Our target is a ferrous iron transporter FeoA-like domain-containing protein, with this sequence: MEQSILSELAVKGDCKVLKIAGDRAIKKRLLEMGFVKGTEIYVEKVAPLGDPMELVLKGYHLSLRRDEAKHVFIEKL

We start from an antibody Fv, with each chain numbered sequentially: VH: QVQLVESGPGRVKPSQTLSLTCTVSGDSISKPLVDWNWIRQPAGKELEWIGRIFSDGSTNYNPSLKSRVTISVDRSKNEFSLTLNSVTAADTAVYFCGRYSPRTGLEYWGQGTLVTVSS VL: AIQMTQSPSTLSASVGDRVTITCRASQDISNYLAWYQQKPGKAPKLLIYDASTLQSGVPTRFSGSGSGTEFTLTISSLQPDDFASYYCQQYYGLLTFGRGTKVEIK

Co-folded model of the target and the binder:
Amino acid sequence: MEQSILSELAVKGDCKVLKIAGDRAIKKRLLEMGFVKGTEIYVEKVAPLGDPMELVLKGYHLSLRRDEAKHVFIEKL
Amino acid sequence: QVQLVESGPGRVKPSQTLSLTCTVSGDSISKPLVDWNWIRQPAGKELEWIGRIFSDGSTNYNPSLKSRVTISVDRSKNEFSLTLNSVTAADTAVYFCGRYSPRTGLEYWGQGTLVTVSS
Amino acid sequence: AIQMTQSPSTLSASVGDRVTITCRASQDISNYLAWYQQKPGKAPKLLIYDASTLQSGVPTRFSGSGSGTEFTLTISSLQPDDFASYYCQQYYGLLTFGRGTKVEIK
Repeated sequence: MEQSILSELAVKGDCKVLKIAGDRAIKKRLLEMGFVKGTEIYVEKVAPLGDPMELVLKGYHLSLRRDEAKHVFIEKL
Repeated sequence: QVQLVESGPGRVKPSQTLSLTCTVSGDSISKPLVDWNWIRQPAGKELEWIGRIFSDGSTNYNPSLKSRVTISVDRSKNEFSLTLNSVTAADTAVYFCGRYSPRTGLEYWGQGTLVTVSS
Repeated sequence: AIQMTQSPSTLSASVGDRVTITCRASQDISNYLAWYQQKPGKAPKLLIYDASTLQSGVPTRFSGSGSGTEFTLTISSLQPDDFASYYCQQYYGLLTFGRGTKVEIK
């Protein structure tokens, strides 16, 4: 099993969510955005300054800052 | 190479249920980060997206059809299916299945199958 | 749902003409737009994705441009094989297609 964090995944990378870390507020927010165990994520691009990341989860696009994404533990696919 | 083939009855009576199957070869229906779509086109008219099913079995449906549509997967047969309830003449169309990837969109389509709704 | 407004609905052109087809999205869709070619009795064929990226095997006379809400497909010099219908399709949200443009021989 290869475990890493979402904020470190390269552009055009694929992953599956393993777990969410961080305090109660950040966990609640990330879960509400759809970051649950087993969710598949595609890193589509990053903004010109390297942040935020643009992701695809189940057909919708969202921007996530790297300081949020570091709380998402992933398995690279 | 990836191939998709639609199958099902070519004629369905009004008020009955339309059922179609898409057989996938050259790829796994369980492949991560792709989703499996149904699209239809009435004769001489526009393409209409019907819905999709993801690798985990969750679905999205066109809001205009959502109350009548079910899309499902049979992993053992490497197939996914469309069920459309309570059909009318307005549901007469060519039905296509397709694989979507966030990398390249709807790159792979089946050839399409005509379904006619008539008495 | 994100509505795609495609124009013109029909376009008459001769071999060698420069052809331009436009699509407008009802909201900002970034560059999440594809273009398809469809010939009668056939499934649509992907030409362009991400607004401007040419699909492998598609002739370079096809090009796409735009972002946000306005997008253009251009055929720089129309060939006999290009008489077909063309559709835009957004994938920012739930998939929706433009109504199509039929390119006919003049």

All the structures and outcomes that follow come from computed predictions of the interface, and none from measurements.

The first variant changes heavy-chain serine 55 to histidine, and its predicted grip on the target loosens. In the parent, meaning our best design so far, this CDR-H2 serine hydrogen-bonds to target Glu40. With histidine, the model cannot place the antibody reliably, so we have no new contacts to inspect. Histidine can form hydrogen bonds too, but its ring may be too bulky to stand in for a small hydroxyl. We keep the serine.

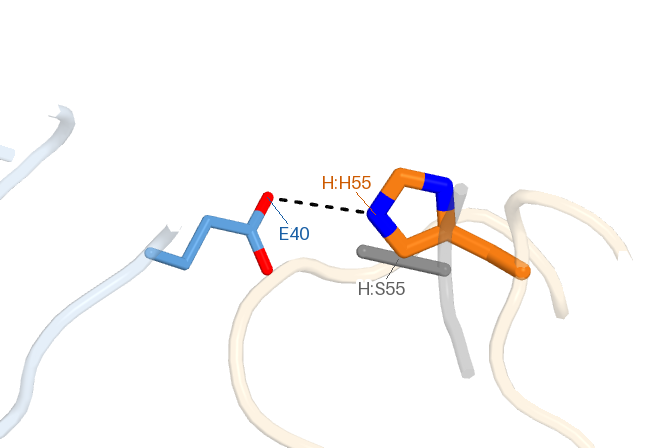
Heavy-chain serine 55 to histidine beside target Glu40, with the old side chain in gray, the new one in orange and the target in blue. Only one of the repeated predictions is pictured each time, with dashes for its possible hydrogen bonds; a bond that most other predictions lack is treated as absent in the text.

Next we change heavy-chain proline 102 to leucine. By the model's reckoning, this variant is a far weaker binder than the parent. The proline, in CDR-H3, rests against target Tyr42 and Val56, while the leucine variant has no dependable binding arrangement. Both side chains are nonpolar, so being greasy is apparently not enough here. Proline is compact and restrains the backbone, and the loop may need either property to fit this patch. The proline stays.

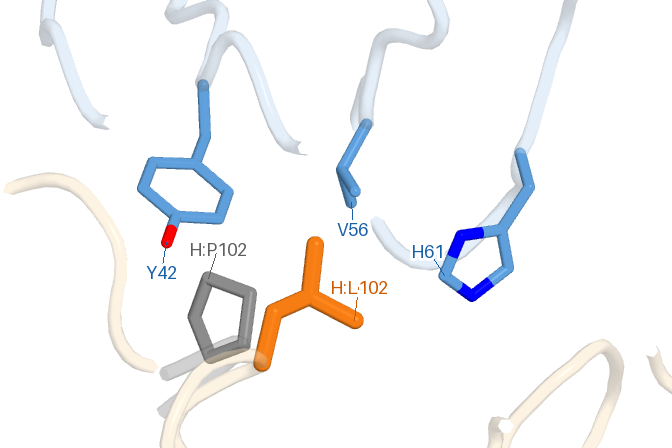
Heavy-chain proline 102 to leucine, laid onto the parent's pose, with target Tyr42, Val56 and His61.

Now we try light-chain tyrosine 32 to histidine. Computed against the parent, the outcome is about flat for binding. This CDR-L1 tyrosine hydrogen-bonds to target Glu44 and Glu54 and lies against target Glu44 and His61. Histidine preserves all of that except the bond to Glu54, and elsewhere heavy-chain Phe54 loses touch with target Gly59. The smaller polar ring seems able to do most of the same job, but without a gain we leave the parent as it is.

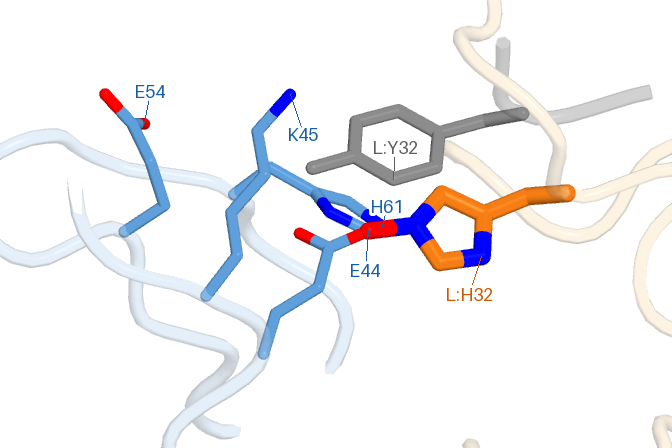
Light-chain tyrosine 32 to histidine, with target Glu44, Lys45, Glu54 and His61.

The mutation of light-chain tyrosine 92 to asparagine boosts predicted affinity for the target. Here in CDR-L3, the tyrosine leans on target His61, whereas asparagine hydrogen-bonds to that residue's backbone. The neighbors respond as well: light-chain Tyr91 now packs against target His61, and light-chain Gly93 makes a backbone-to-backbone hydrogen bond with target Gly59.

Some contacts disappear, namely heavy-chain Phe54 against target Gly59, light-chain Tyr32 against target Glu44, and the hydrogen bond from light-chain Ser30 to target Lys45. A plausible reading is that the short amide lets the loop settle along the target's backbone, and that this outweighs the losses. This variant becomes the parent.

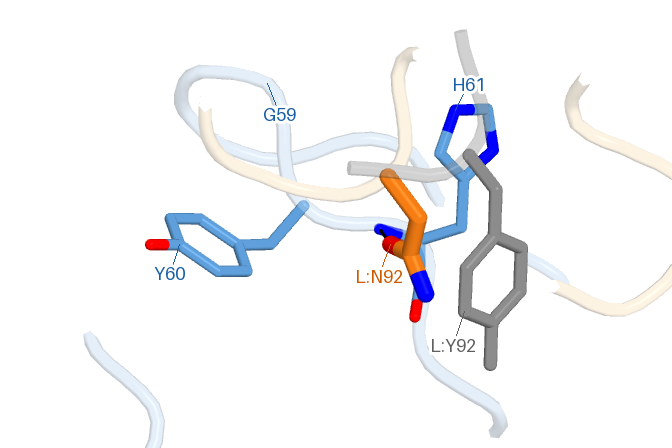
Light-chain tyrosine 92 to asparagine, with target Gly59, Tyr60 and His61.

On that background we change heavy-chain proline 32 to valine, and the modelled grip loosens. In the parent, this CDR-H1 proline touches target Leu77. Valine touches both Leu77 and Glu40 of the target, so the contacts alone do not explain the decline. Perhaps the proline ring holds the loop in a useful shape that valine cannot enforce. We keep the proline.

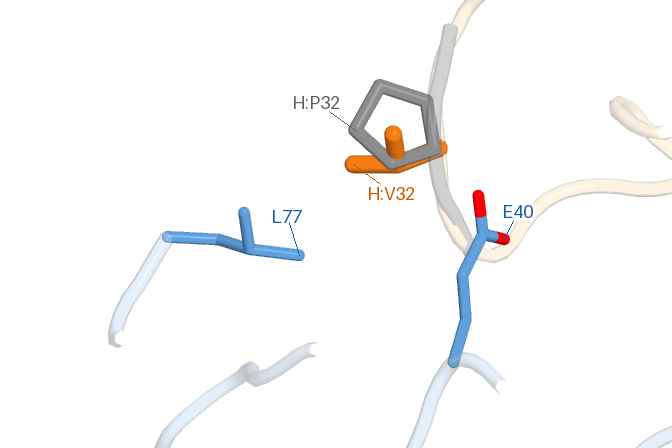
Heavy-chain proline 32 to valine, with target Glu40 and Leu77.

Now consider heavy-chain phenylalanine 54 to arginine. The model makes this a far weaker binder than the parent. The phenylalanine, in CDR-H2, lies against target Lys58, and an aromatic ring is a good partner for lysine's long hydrocarbon stem. With arginine, no convincing complex emerges. We can infer a cost from losing the ring, possibly compounded by putting two positive charges side by side. The mutation is dropped.

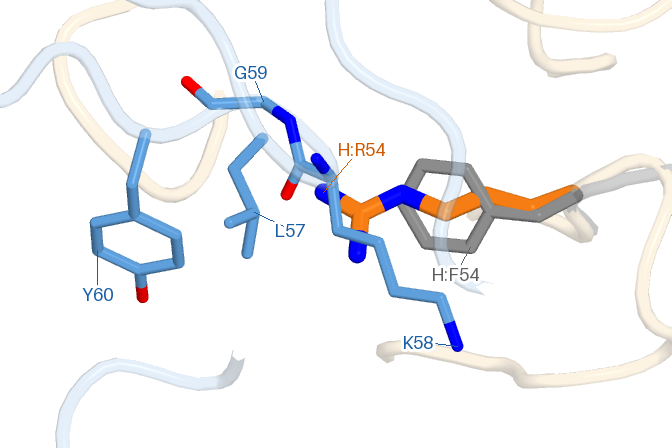
Heavy-chain phenylalanine 54 to arginine, laid onto the parent's pose, with target Leu57, Lys58, Gly59 and Tyr60.

We return to light-chain tyrosine 32 to histidine, now with light-chain Asn92 in place. The computed outcome against the parent is positive for binding. In this parent, the tyrosine only packs against target His61, without its earlier hydrogen bonds. Histidine keeps that packing and hydrogen-bonds to target Glu44 and His61. Nearby, light-chain Tyr91 trades its packing on target His61 for a hydrogen bond through its own backbone.

Notice that the same mutation made little difference earlier. The likely reason is that it then replaced a well-connected tyrosine, and now replaces one that is doing less. What a mutation is worth depends on its neighbors. We carry the histidine forward.

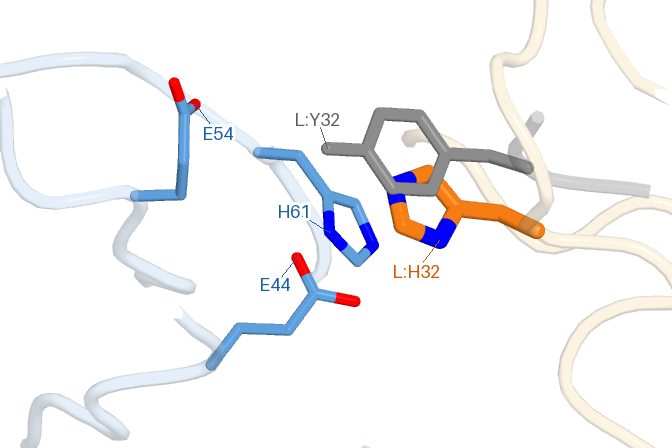
Light-chain tyrosine 32 to histidine, with target Glu44, Glu54 and His61.

Changing light-chain serine 30 to arginine leaves predicted affinity about where it is. This CDR-L1 serine only grazes target Lys45. Arginine reaches further across the target, forming a salt bridge with Glu54 and hydrogen bonds to Ser63 and the backbone of His61. Light-chain Tyr91 also regains its packing on target His61. These contacts would suggest a gain, so they do not account for the result. Restraining a flexible, charged side chain and stripping away its water may offset them. We stay with serine.

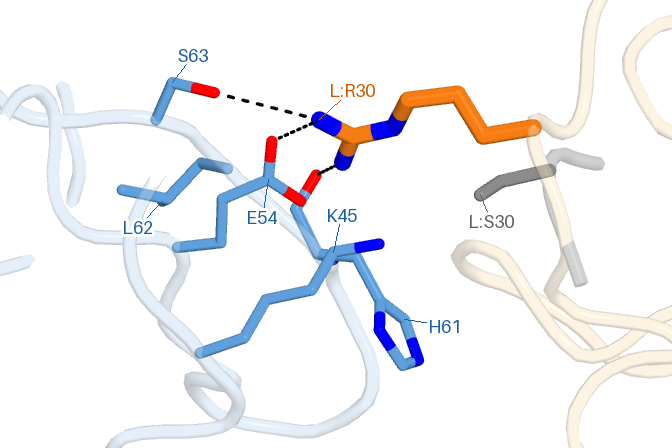
Light-chain serine 30 to arginine, with target Lys45, Glu54, His61, Leu62 and Ser63.

With light-chain tyrosine 91 to glutamate, the predicted grip neither tightens nor loosens appreciably. The parent's CDR-L3 tyrosine uses its backbone to hydrogen-bond to target His61, while glutamate merely brushes target Gly59 and His61. Light-chain His32 loses its bond to target Glu44, and heavy-chain Leu33 picks up contact with target Tyr42. The aromatic ring at position 91 appears dispensable, but glutamate offers no advantage, and the parent is unchanged.

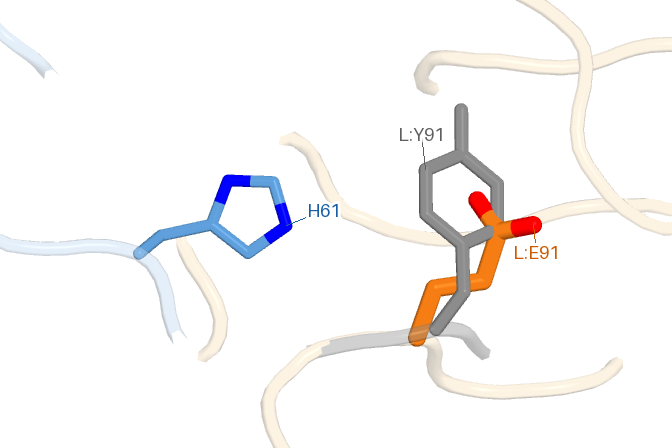
Light-chain tyrosine 91 to glutamate, with target His61.

Next comes heavy-chain arginine 52 to asparagine. Computed against the parent, the outcome is strongly negative for binding. This CDR-H2 arginine makes only glancing contact with target Lys58 and Gly59, and asparagine makes no consistent contact. Meanwhile, light-chain Ser30 gains a hydrogen bond to target Lys45, and light-chain His32 gains packing on target Glu44. None of this explains so large a drop. The arginine may support the surrounding loops, so a residue that hardly meets the target is not necessarily free to change. We keep it.

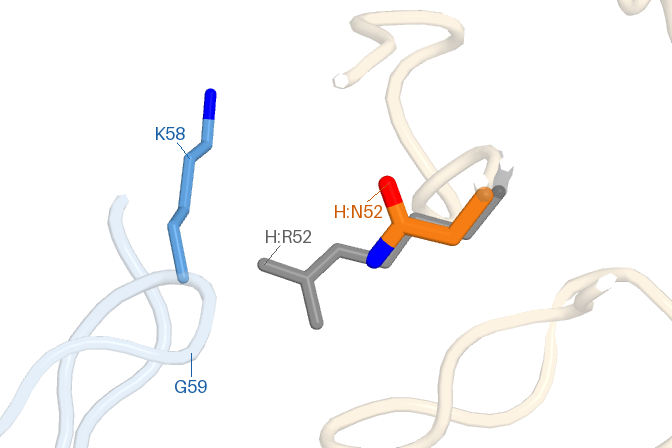
Heavy-chain arginine 52 to asparagine, with target Lys58 and Gly59.

The mutation of heavy-chain leucine 33 to arginine also has a strongly negative computed effect on binding. This CDR-H1 leucine nestles against target Asp14, Glu40 and Ile41, and its backbone hydrogen-bonds to Glu40. For arginine, the model finds no trustworthy docking. You might expect the nearby acids to welcome a positive charge, but charged residues also offer carbon surfaces to pack on. Leucine probably fits those surfaces in a way the longer arginine cannot. Leucine stays.

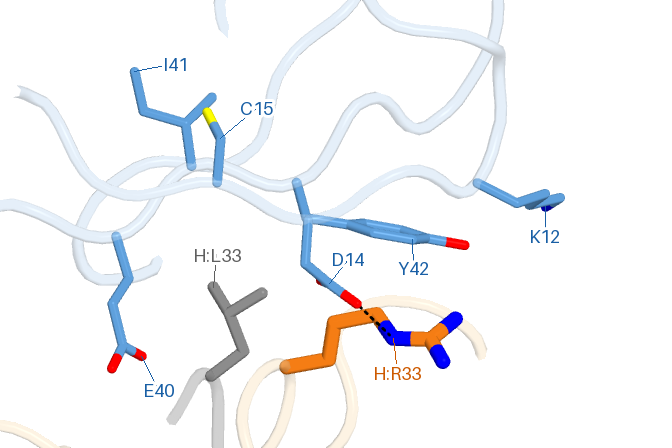
Heavy-chain leucine 33 to arginine, with target Lys12, Asp14, Cys15, Glu40, Ile41 and Tyr42.

Changing light-chain asparagine 92 to leucine compromises predicted affinity. In the current parent, asparagine sits against target His61, and with leucine the contact becomes a hydrogen bond between their backbones. Packing appears elsewhere: heavy-chain Phe54 on target Gly59, light-chain Tyr91 on target His61, and light-chain Leu94 on target Tyr60. However, heavy-chain Pro32 leaves target Leu77, and light-chain Gly93 loses its backbone bond to target Gly59.

That last bond arrives with asparagine and is missing with both tyrosine and leucine, which suggests that the small polar residue helps to seat the loop. We retain asparagine.

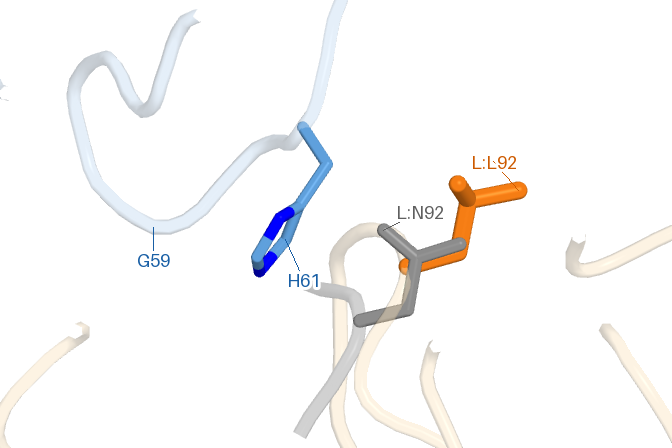
Light-chain asparagine 92 to leucine, with target Gly59 and His61.

Now we try heavy-chain phenylalanine 54 to glutamate, and the predicted grip loosens greatly. In principle, glutamate could replace the ring's packing on target Lys58 with a salt bridge, but the model settles on no reliable complex. Since both a positive and a negative side chain fare badly here, charge repulsion with that lysine cannot be the whole story. The simpler inference is that this position needs the ring's shape or its nonpolar surface. Phenylalanine remains.

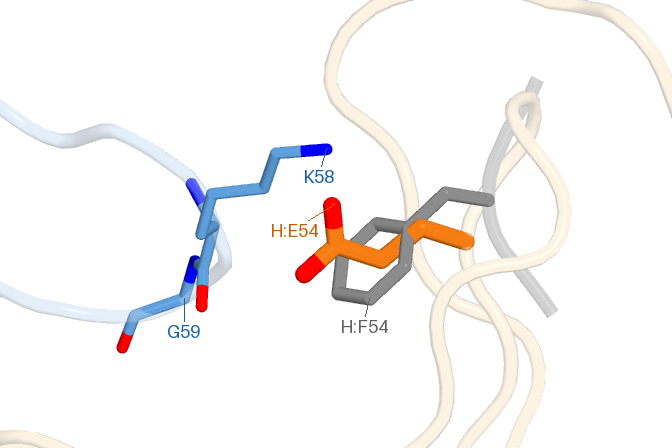
Heavy-chain phenylalanine 54 to glutamate, with target Lys58 and Gly59.

We move to light-chain tyrosine 91 to arginine. By the model's reckoning, this variant is a stronger binder than the parent. Arginine keeps the backbone hydrogen bond to target His61, while light-chain His32 loses its bond to target Glu44, so the contacts leave the gain unexplained. One possibility is longer-range electrostatics. Light-chain Asp50 sits close to target Glu44, and an added positive charge might ease their repulsion, which neither tyrosine nor glutamate could do in the same way. This variant becomes the parent.

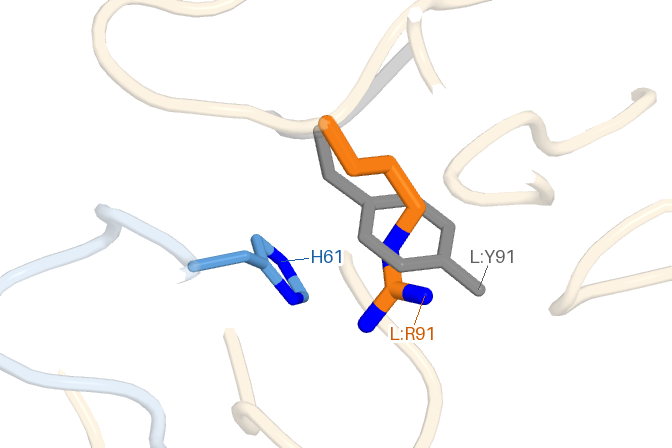
Light-chain tyrosine 91 to arginine, with target His61.

Now take heavy-chain serine 58 to glutamate. Compared with the parent, the computed outcome is essentially flat for binding. This CDR-H2 serine hydrogen-bonds to target Lys58, and glutamate turns that into a salt bridge. The lysine already pairs with heavy-chain Asp56, so a second acid may have little to add. We keep the serine.

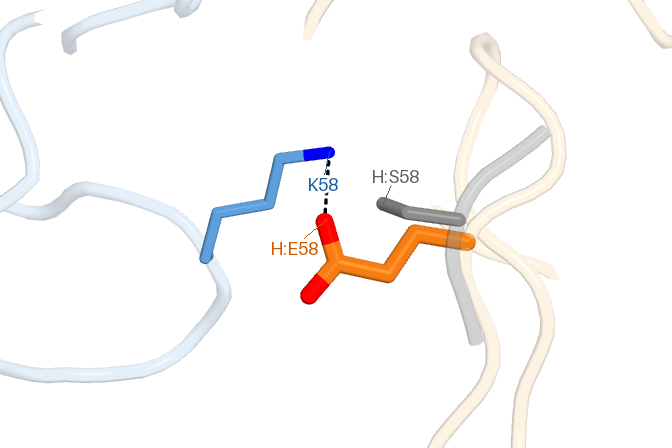
Heavy-chain serine 58 to glutamate, with target Lys58.

Our best design therefore carries three light-chain mutations: tyrosine 32 to histidine, tyrosine 91 to arginine and tyrosine 92 to asparagine. It is predicted to bind far better than the starting antibody, and its interface is modelled with confidence. Here is its sequence: VH: QVQLVESGPGRVKPSQTLSLTCTVSGDSISKPLVDWNWIRQPAGKELEWIGRIFSDGSTNYNPSLKSRVTISVDRSKNEFSLTLNSVTAADTAVYFCGRYSPRTGLEYWGQGTLVTVSS VL: AIQMTQSPSTLSASVGDRVTITCRASQDISNHLAWYQQKPGKAPKLLIYDASTLQSGVPTRFSGSGSGTEFTLTISSLQPDDFASYYCQQRNGLLTFGRGTKVEIK

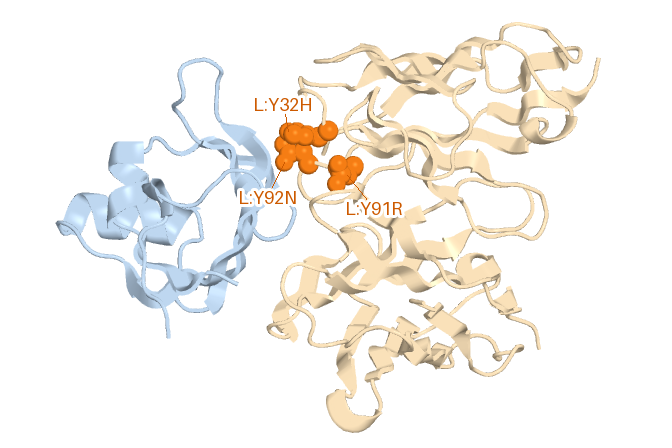
The whole final complex, with the target in pale blue, the antibody in pale orange and the side chains that differ from the start as orange spheres.

So what does this target want from a binder? On the heavy-chain side, the predictions favor keeping the fit we began with. That means prolines at 32 and 102, against target Leu77 and the Tyr42–Val56 patch respectively, and a nonpolar leucine at 33. They favor a small hydroxyl at heavy-chain 55 for target Glu40. Heavy-chain Arg103 pairs with target Asp14, though no variant tests it. Around target Lys58, the favored heavy-chain arrangement is an aromatic ring at 54, an arginine at 52, which in the final design bonds to the lysine's backbone, the untested Asp56, and either serine or glutamate at 58.

The predicted gains lie on the light-chain side, around target His61 and Gly59. There the model favors a small amide at 92, a hydrogen-bonding histidine at 32 once that amide is present, arginine at 91, and a Gly93 backbone able to meet the target's own. The predictions argue against charges at heavy-chain 33 and 54, against replacing those prolines, shortening heavy-chain Arg52 or enlarging heavy-chain Ser55, and against bulky hydrophobic residues at light-chain 92. Extra salt bridges, where tried, bring no clear predicted benefit.